Substitutions in a minibinder against Aliivibrio fischeri UPF0325 protein VFMJ11_2099

Target sequence: MYPHLVSLGISEPEKIERYSLRQEAHKDILKIYFSKQKGELFAKSVKFKYPRQVKNVLVDSGSHRYKETTEINRNLTLIIDELNKITRPEKETPTDVKKKILKDLRHLEKVVASKIEEIEKDLEKL

Starting binder sequence: GPDFEAEVDRFIANATDEDEARITATSILLRLLDVARNSPSSRERRQALRLIARIAEFAYLKFGMIFDPNN

Co-folded model of the target and the binder:
Amino acid sequence: MYPHLVSLGISEPEKIERYSLRQEAHKDILKIYFSKQKGELFAKSVKFKYPRQVKNVLVDSGSHRYKETTEINRNLTLIIDELNKITRPEKETPTDVKKKILKDLRHLEKVVASKIEEIEKDLEKL
Amino acid sequence: GPDFEAEVDRFIANATDEDEARITATSILLRLLDVARNSPSSRERRQALRLIARIAEFAYLKFGMIFDPNN
Repeated sequence: MYPHLVSLGISEPEKIERYSLRQEAHKDILKIYFSKQKGELFAKSVKFKYPRQVKNVLVDSGSHRYKETTEINRNLTLIIDELNKITRPEKETPTDVKKKILKDLRHLEKVVASKIEEIEKDLEKL
Repeated sequence: GPDFEAEVDRFIANATDEDEARITATSILLRLLDVARNSPSSRERRQALRLIARIAEFAYLKFGMIFDPNN
């Protein structure tokens, strides 16, 4: 049972394939990706934004110095715990996703290059 | 054929809703993939690949959509 995911409106948590979590200034951006259907080029996804709480924490009582810190939304923590039970507990970063896209595009480029060579060889037989 | 470069330019300029962008990008990408895989023109195939890369990058940067051409 995944009550926190259900509370987000996710009726079929078992279809969740992966998620990503990134920080953007004062927010955490959660994106949940579902299993890709055959023929789809982009998996369906839903995005949630969670503001962080900004706190001033005493770091040196002798000088009365304070440091600004931020804390993750508590509901987000509960949601991540449920997501980790469903998926591998690995978080993708924006850099990791960008690298994956580039790798897939380089692979496609190689496939096209091979097809070009096959066509050129076939034309030479004429 | 269609002027894919103009179509891609219009998509990039006008995409604001993620769900609509996913549908539109998928339509364009399927046609570009067909050209990239099957066109007898090497120029058309290379142009299609460049346009695929432009859409995939834009979709990722604006909407976080991850292009996966493998079925």

The target is the UPF0325 protein VFMJ11_2099, or possibly one domain of it, and the binder has 71 residues. The target site spans strands bearing Arg18, Arg22, Lys31, Tyr33 and Lys47, a loop from Lys36 to Lys44 that includes Leu41 and Phe42, and a helical stretch from Pro94 to Ile116. Both chains have an arginine at position 22, so note which is meant.

Nothing here has been tested at the bench: the structures and all changes in binding are computed. Each round is compared with the current lead, the best design so far. At first this is the starting design, which cannot be placed on the target with confidence.

1. What does Ile66→Pro do in a binder loop? Without a reliable starting pose, Ile66 has no assigned contacts.

Prediction: The variant ranks worse and is dropped. Its placement is also uncertain. Proline restricts the backbone and removes an amide hydrogen, but there are no contacts to show whether either matters here.

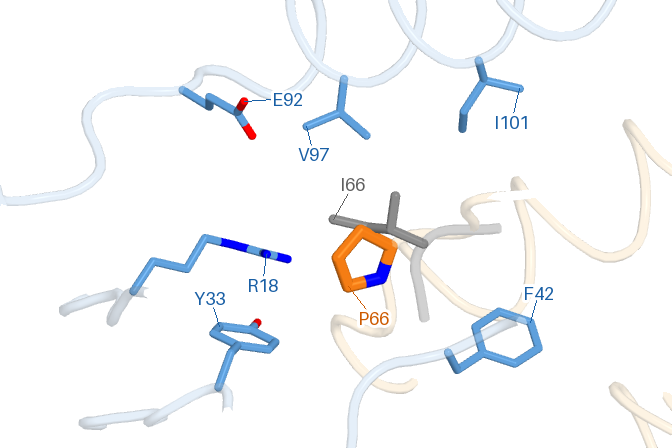
Ile66→Pro near target Arg18, Tyr33, Phe42 and Val97, with the old side chain gray, the new one orange and target residues blue. Here and below, any dashes link polar atoms that lie close in one sampled model; only those that persist from model to model count as bonds in the text.

2. How does the binder fare with Thr26→Leu in its second helix and Pro69→Lys in its terminal loop? Neither original residue has a known partner.

Prediction: Binding is predicted to be weaker, so the starting design stays. Extra hydrophobic bulk and a positive charge yield no dependable pose, and their effects cannot be separated.

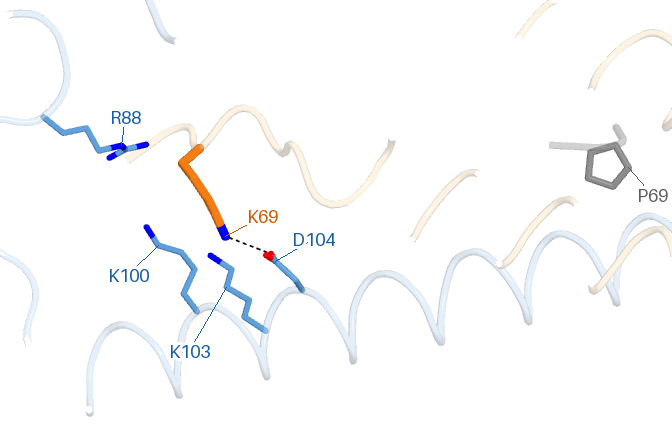
Pro69→Lys, with the old binder laid onto the new pose, near target Arg88, Lys100, Lys103 and Asp104.

3. What follows from Ile66→Phe, which puts an aromatic ring in the binder loop? The isoleucine's contacts are still undefined.

Prediction: This design ranks lower and is set aside. It has no settled position on the target, which leaves the result unexplained.

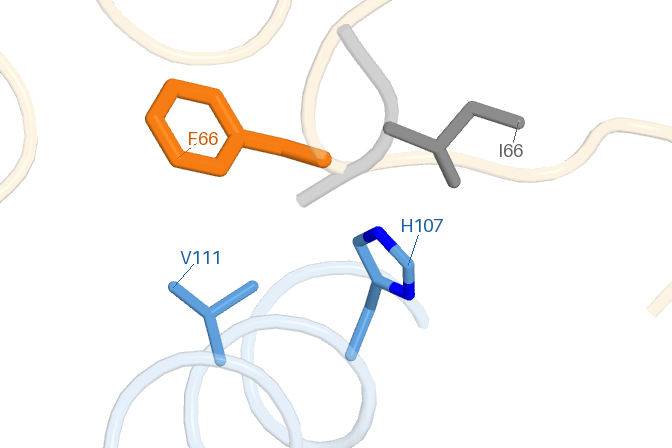
Ile66→Phe, with the old binder laid onto the new pose, near target His107 and Val111.

4. What happens when Tyr60→Thr, in the binder's third helix, accompanies the loop substitutions Ile66→Trp and Pro69→Trp? None of the old residues can be located reliably against the target.

Prediction: Together they are predicted to diminish binding, and none is kept. The pose remains unresolved, so neither the lost tyrosine ring nor either tryptophan can be singled out.

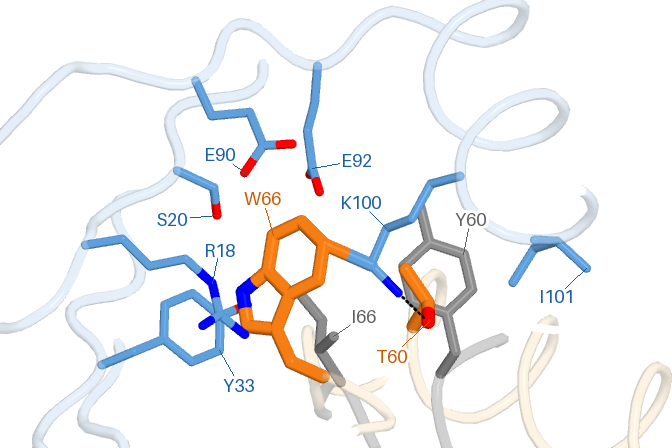
Ile66→Trp and Tyr60→Thr, with target residues including Arg18, Tyr33, Glu92 and Ile101.

5. What is the effect of Gly64→Trp, just past the binder's third helix? This loop glycine has no side chain and no established contacts.

Prediction: The variant ranks better and becomes the current lead. A credible pose appears, with Trp64 lying against target Arg22, Ile29 and Lys31 while its backbone hydrogen-bonds to target Lys31 and Tyr33. An indole ring suits the long side chains of arginine and lysine, and probably anchors the loop on the strands. Replacing flexible glycine may also steady the backbone.

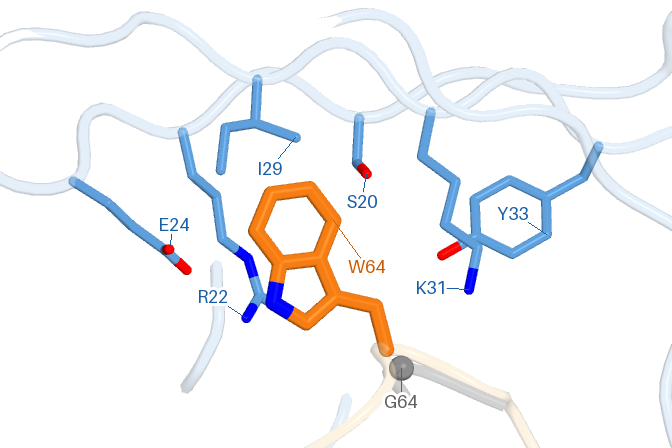
Gly64→Trp, with target residues including Arg22, Ile29, Lys31 and Tyr33.

6. How do Arg22→Gln, Trp64→Asp and Met65→Leu act together? Binder Arg22, in the second helix, and Met65, in the loop, both rest on target Phe42, while Trp64 covers target Arg22, Ile29 and Lys31.

Prediction: The set is predicted to be tolerated, ranking about level, and the current lead stays. Gln22 and Leu65 still meet Phe42. Asp64 forms a salt bridge with target Arg22 and retains the Lys31 packing and backbone hydrogen bonds. Elsewhere, binder Glu57, Asn70 and Asn71 gain polar contacts, while binder Tyr60 loses its hydrogen bond to target Arg22. The gains and losses may roughly cancel.

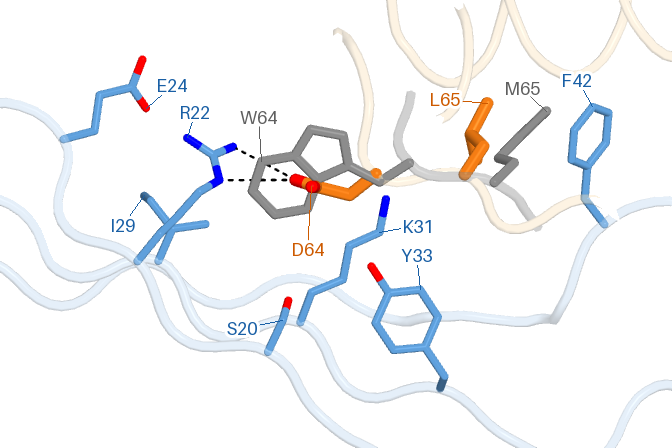
Trp64→Asp and Met65→Leu, with target residues including Arg22, Lys31, Tyr33 and Phe42.

7. What does Trp64→Asp do alone? It removes the ring that lies against target Arg22, Ile29 and Lys31.

Prediction: Predicted binding is essentially unchanged, and Trp64 stays. Asp64 again pairs with target Arg22, touches Lys31 and keeps the backbone bonds to Lys31 and Tyr33. Binder Tyr60 again loses its hydrogen bond, while binder Arg22 bonds to the backbone of target Ala43 and binder Ser42 reaches target Ile116 and Glu120. On this basic patch, a negative charge can apparently stand in for broad packing.

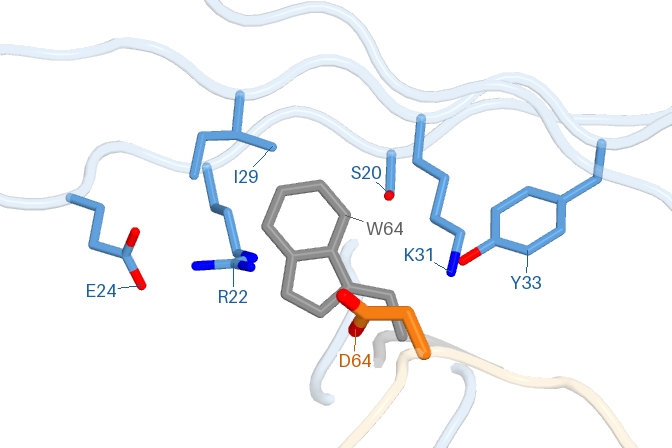
Trp64→Asp, with target residues including Arg22, Ile29, Lys31 and Tyr33.

8. What about Trp64→Asn? Here a small neutral amide replaces the ring in contact with target Arg22, Ile29 and Lys31.

Prediction: The substitution is predicted to be damaging and is discarded. The binder no longer has a trustworthy pose. Asparagine is close to aspartate in size but lacks its charge, which suggests that position 64 needs either a large packing surface or an acid to hold it against the strands.

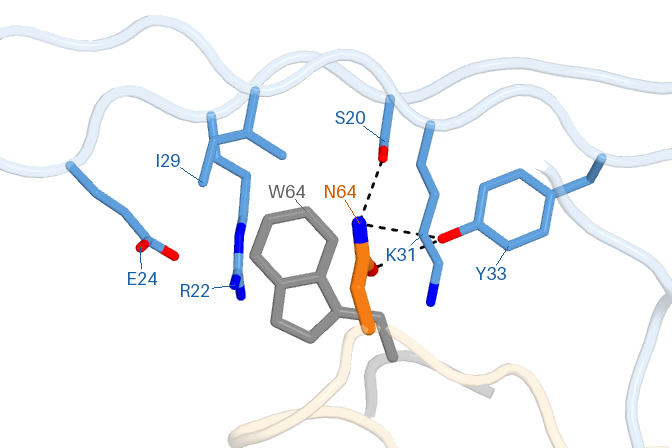
Trp64→Asn, with target residues including Arg22, Glu24, Lys31 and Tyr33.

9. How does Ile52→Asp, in the binder's third helix, affect the design? Ile52 only grazes target Leu105 and Leu108.

Prediction: It ranks worse, so Ile52 remains. The placement becomes uncertain. A carboxylate is probably costly beside these leucines, and aspartate may also destabilize the binder's helix. Light contact with the target does not make a position free to change.

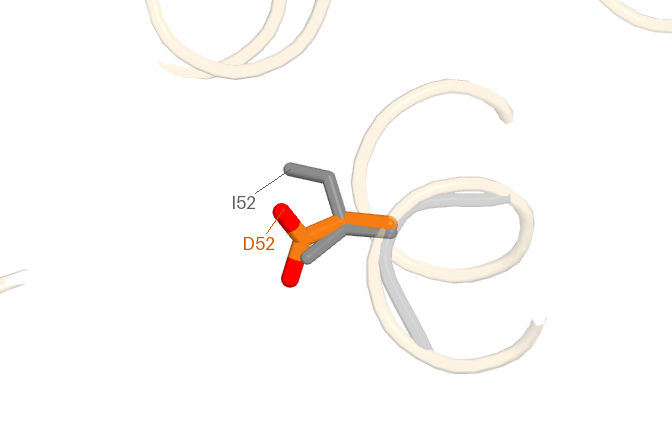
Ile52→Asp, with the old binder laid onto the new pose and no target residue close enough to be drawn.

10. What comes of Arg22→Met in the binder's second helix? The arginine leans on target Phe42.

Prediction: Predicted binding is slightly weaker, and the arginine is retained. Met22 still contacts Phe42, and binder Arg46, Glu57 and Asp68 gain salt bridges. However, binder Ala59 loses contact with target Phe42, Trp64 leaves target Ile29, and Tyr60 loses its bond to target Arg22. A small shift across the interface may account for the small decline.

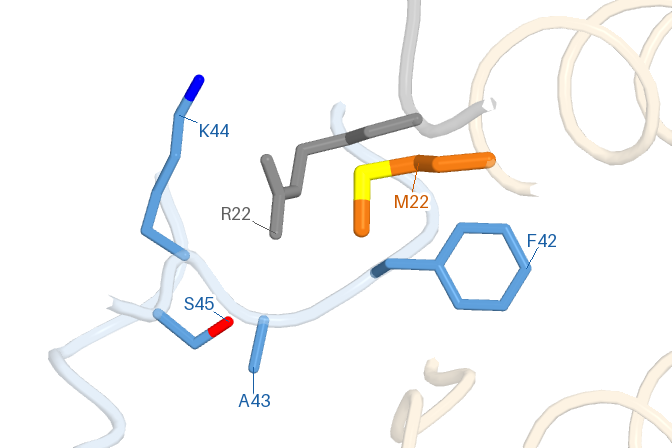
Binder Arg22→Met, with target Phe42, Ala43, Lys44 and Ser45.

11. What results from combining Thr26→Ser, Glu57→Leu and Trp64→Glu? Binder Thr26 brushes target Leu41 and Phe42, and Glu57, in the third helix, has no consistent partner. Trp64 sits against target Arg22, Ile29 and Lys31.

Prediction: The combination ranks higher, and all three substitutions enter the current lead. Ser26 keeps the same faint contacts, and Leu57 just reaches target Ile101. Glu64 packs and forms a salt bridge with target Arg22 and keeps the backbone bond to Tyr33, although binder Tyr60 loses its hydrogen bond. Glutamate fits the earlier tolerance for an acid at 64, and leucine may suit the nonpolar face of the target helix, but no single substitution can take the credit.

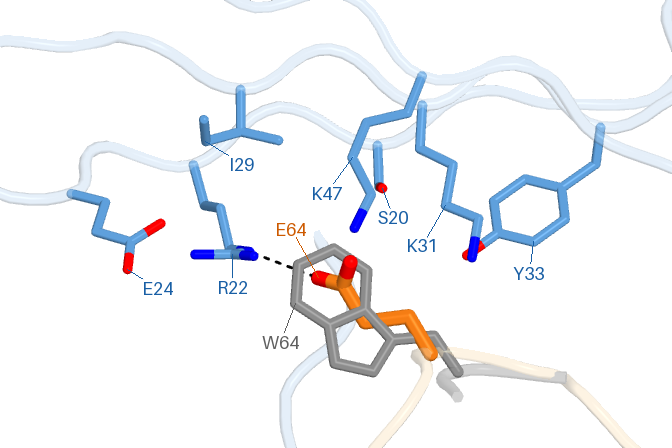
Trp64→Glu, with target residues including Arg22, Lys31, Tyr33 and Lys47.

12. What does Leu61→Asp do near the end of the binder's third helix? Leu61 makes no lasting contact with the target.

Prediction: It is predicted to boost binding and is carried forward. Asp61 forms a salt bridge with target Lys98. Binder Tyr60 settles against target Pro94 and Lys98, and Glu64 regains the backbone bond to target Lys31. Packing is lost between binder Ala56 and target Ile101, and between Glu64 and target Arg22. The new charge pair probably helps seat the helix: unlike position 52 in round 9, this one offers aspartate a positive partner.

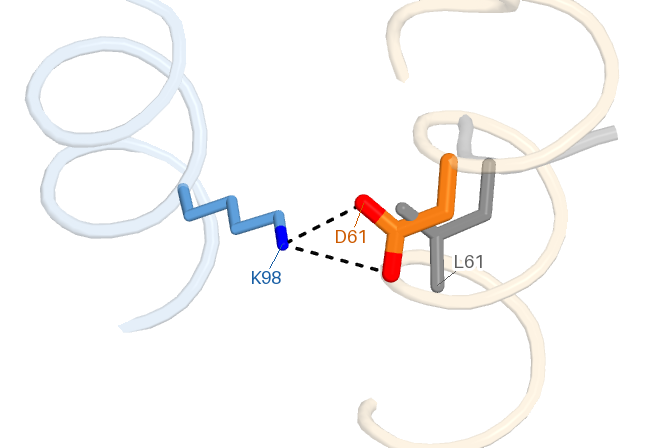
Leu61→Asp, with target Lys98.

13. How does the design respond to Leu30→Gln with Ile66→Pro? Binder Leu30, in the second helix, touches target Leu41. Ile66 now lies against target Arg18, Tyr33 and Val97 and shares a backbone-to-backbone hydrogen bond with Ala43.

Prediction: The pair is predicted to be advantageous, and both join the current lead. Gln30 preserves the Leu41 contact and adds a hydrogen bond to the backbone of target Gly39. Pro66 retains only the Tyr33 contact. The new bond, a stiffer loop or both may outweigh the losses. Ile66→Pro alone ranks worse in round 1, so either its effect depends on the surrounding sequence or Gln30 compensates for it.

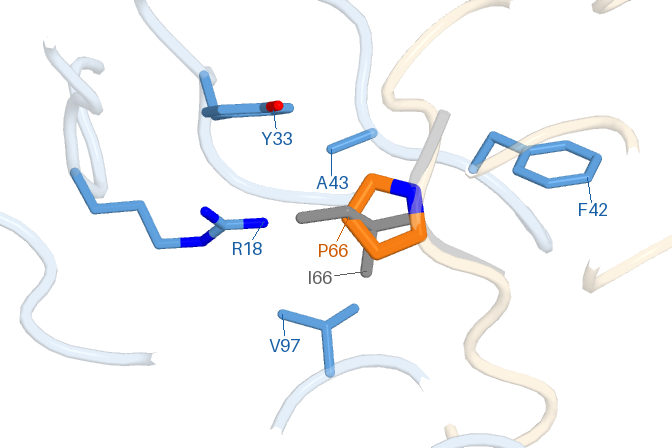
Ile66→Pro, with target Arg18, Tyr33, Phe42, Ala43 and Val97.

14. What happens with Leu57→Gln and Glu64→Gly? Binder Leu57 now rests against target Lys98 and Ile101. Glu64 forms salt bridges with target Arg22 and Lys47, touches Lys31, and bonds through its backbone to Lys31 and Tyr33.

Prediction: The variant ranks far worse and is rejected. No reliable pose survives. Glycine removes the charged anchor and probably loosens the loop, consistent with the unplaced Gly64 designs earlier. A polar residue at 57 may add to the damage, but the two effects are not isolated.

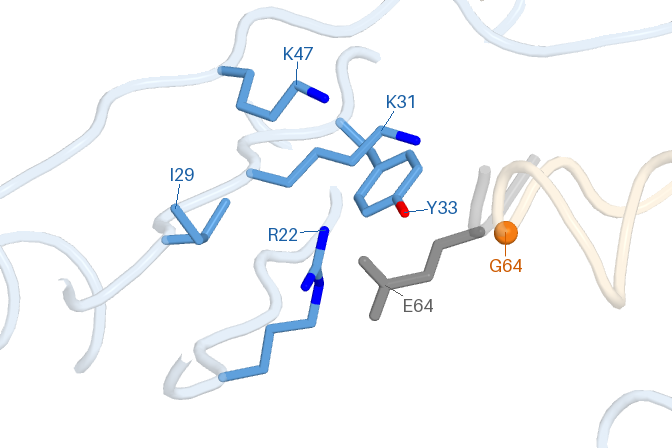
Glu64→Gly, with target Arg22, Ile29, Lys31, Tyr33 and Lys47.

The best design overall comes from round 13 and carries Thr26→Ser, Leu30→Gln, Glu57→Leu, Leu61→Asp, Gly64→Glu and Ile66→Pro. It ranks far better than the start, and its interface is predicted with moderate confidence.

Final binder sequence: GPDFEAEVDRFIANATDEDEARITASSILQRLLDVARNSPSSRERRQALRLIARIALFAYDKFEMPFDPNN

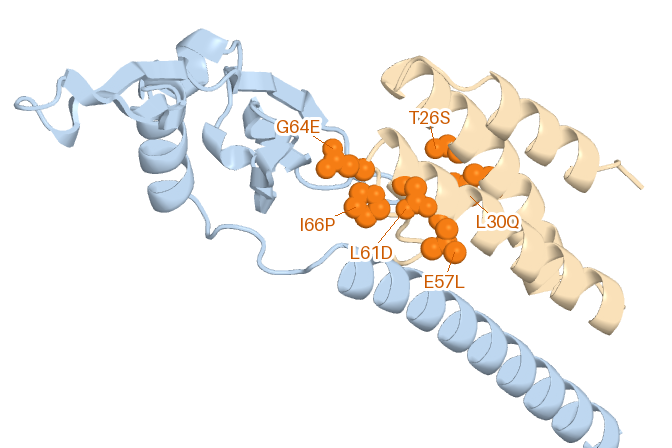
The whole final complex, with the target pale blue, the binder pale orange and side chains that differ from the start shown as orange spheres.

What does this target want from a binder? The predictions favor an anchor at binder position 64, facing the basic strands. Tryptophan serves through packing, and aspartate or glutamate through charge pairing with target Arg22, each accompanied by backbone hydrogen bonding. They also favor aspartate at 61, opposite target Lys98. Leucine at 57, glutamine at 30, serine at 26 and proline at 66 are supported only in combinations.

Nonpolar packing carries much of the remaining modelled interface, though most of these positions are never varied alone. Binder Arg22, Ala25, Leu29, Leu33, Ala59, Met65 and Phe67 gather around target Leu41 and Phe42, while binder Leu49, Ile52, Leu57, Tyr60 and Phe67 line the target helix. Binder Glu18 and Asp68 add salt bridges to target Lys31 and Lys36, respectively.

The predictions argue against glycine or asparagine at binder position 64, aspartate at 52 and, mildly, methionine at 22. Aromatic residues at 66 also rank lower, although they appear only in designs with Gly64. Overall, the favored binder places acids opposite the target's lysines and arginines and keeps hydrophobic side chains against its leucines and Phe42.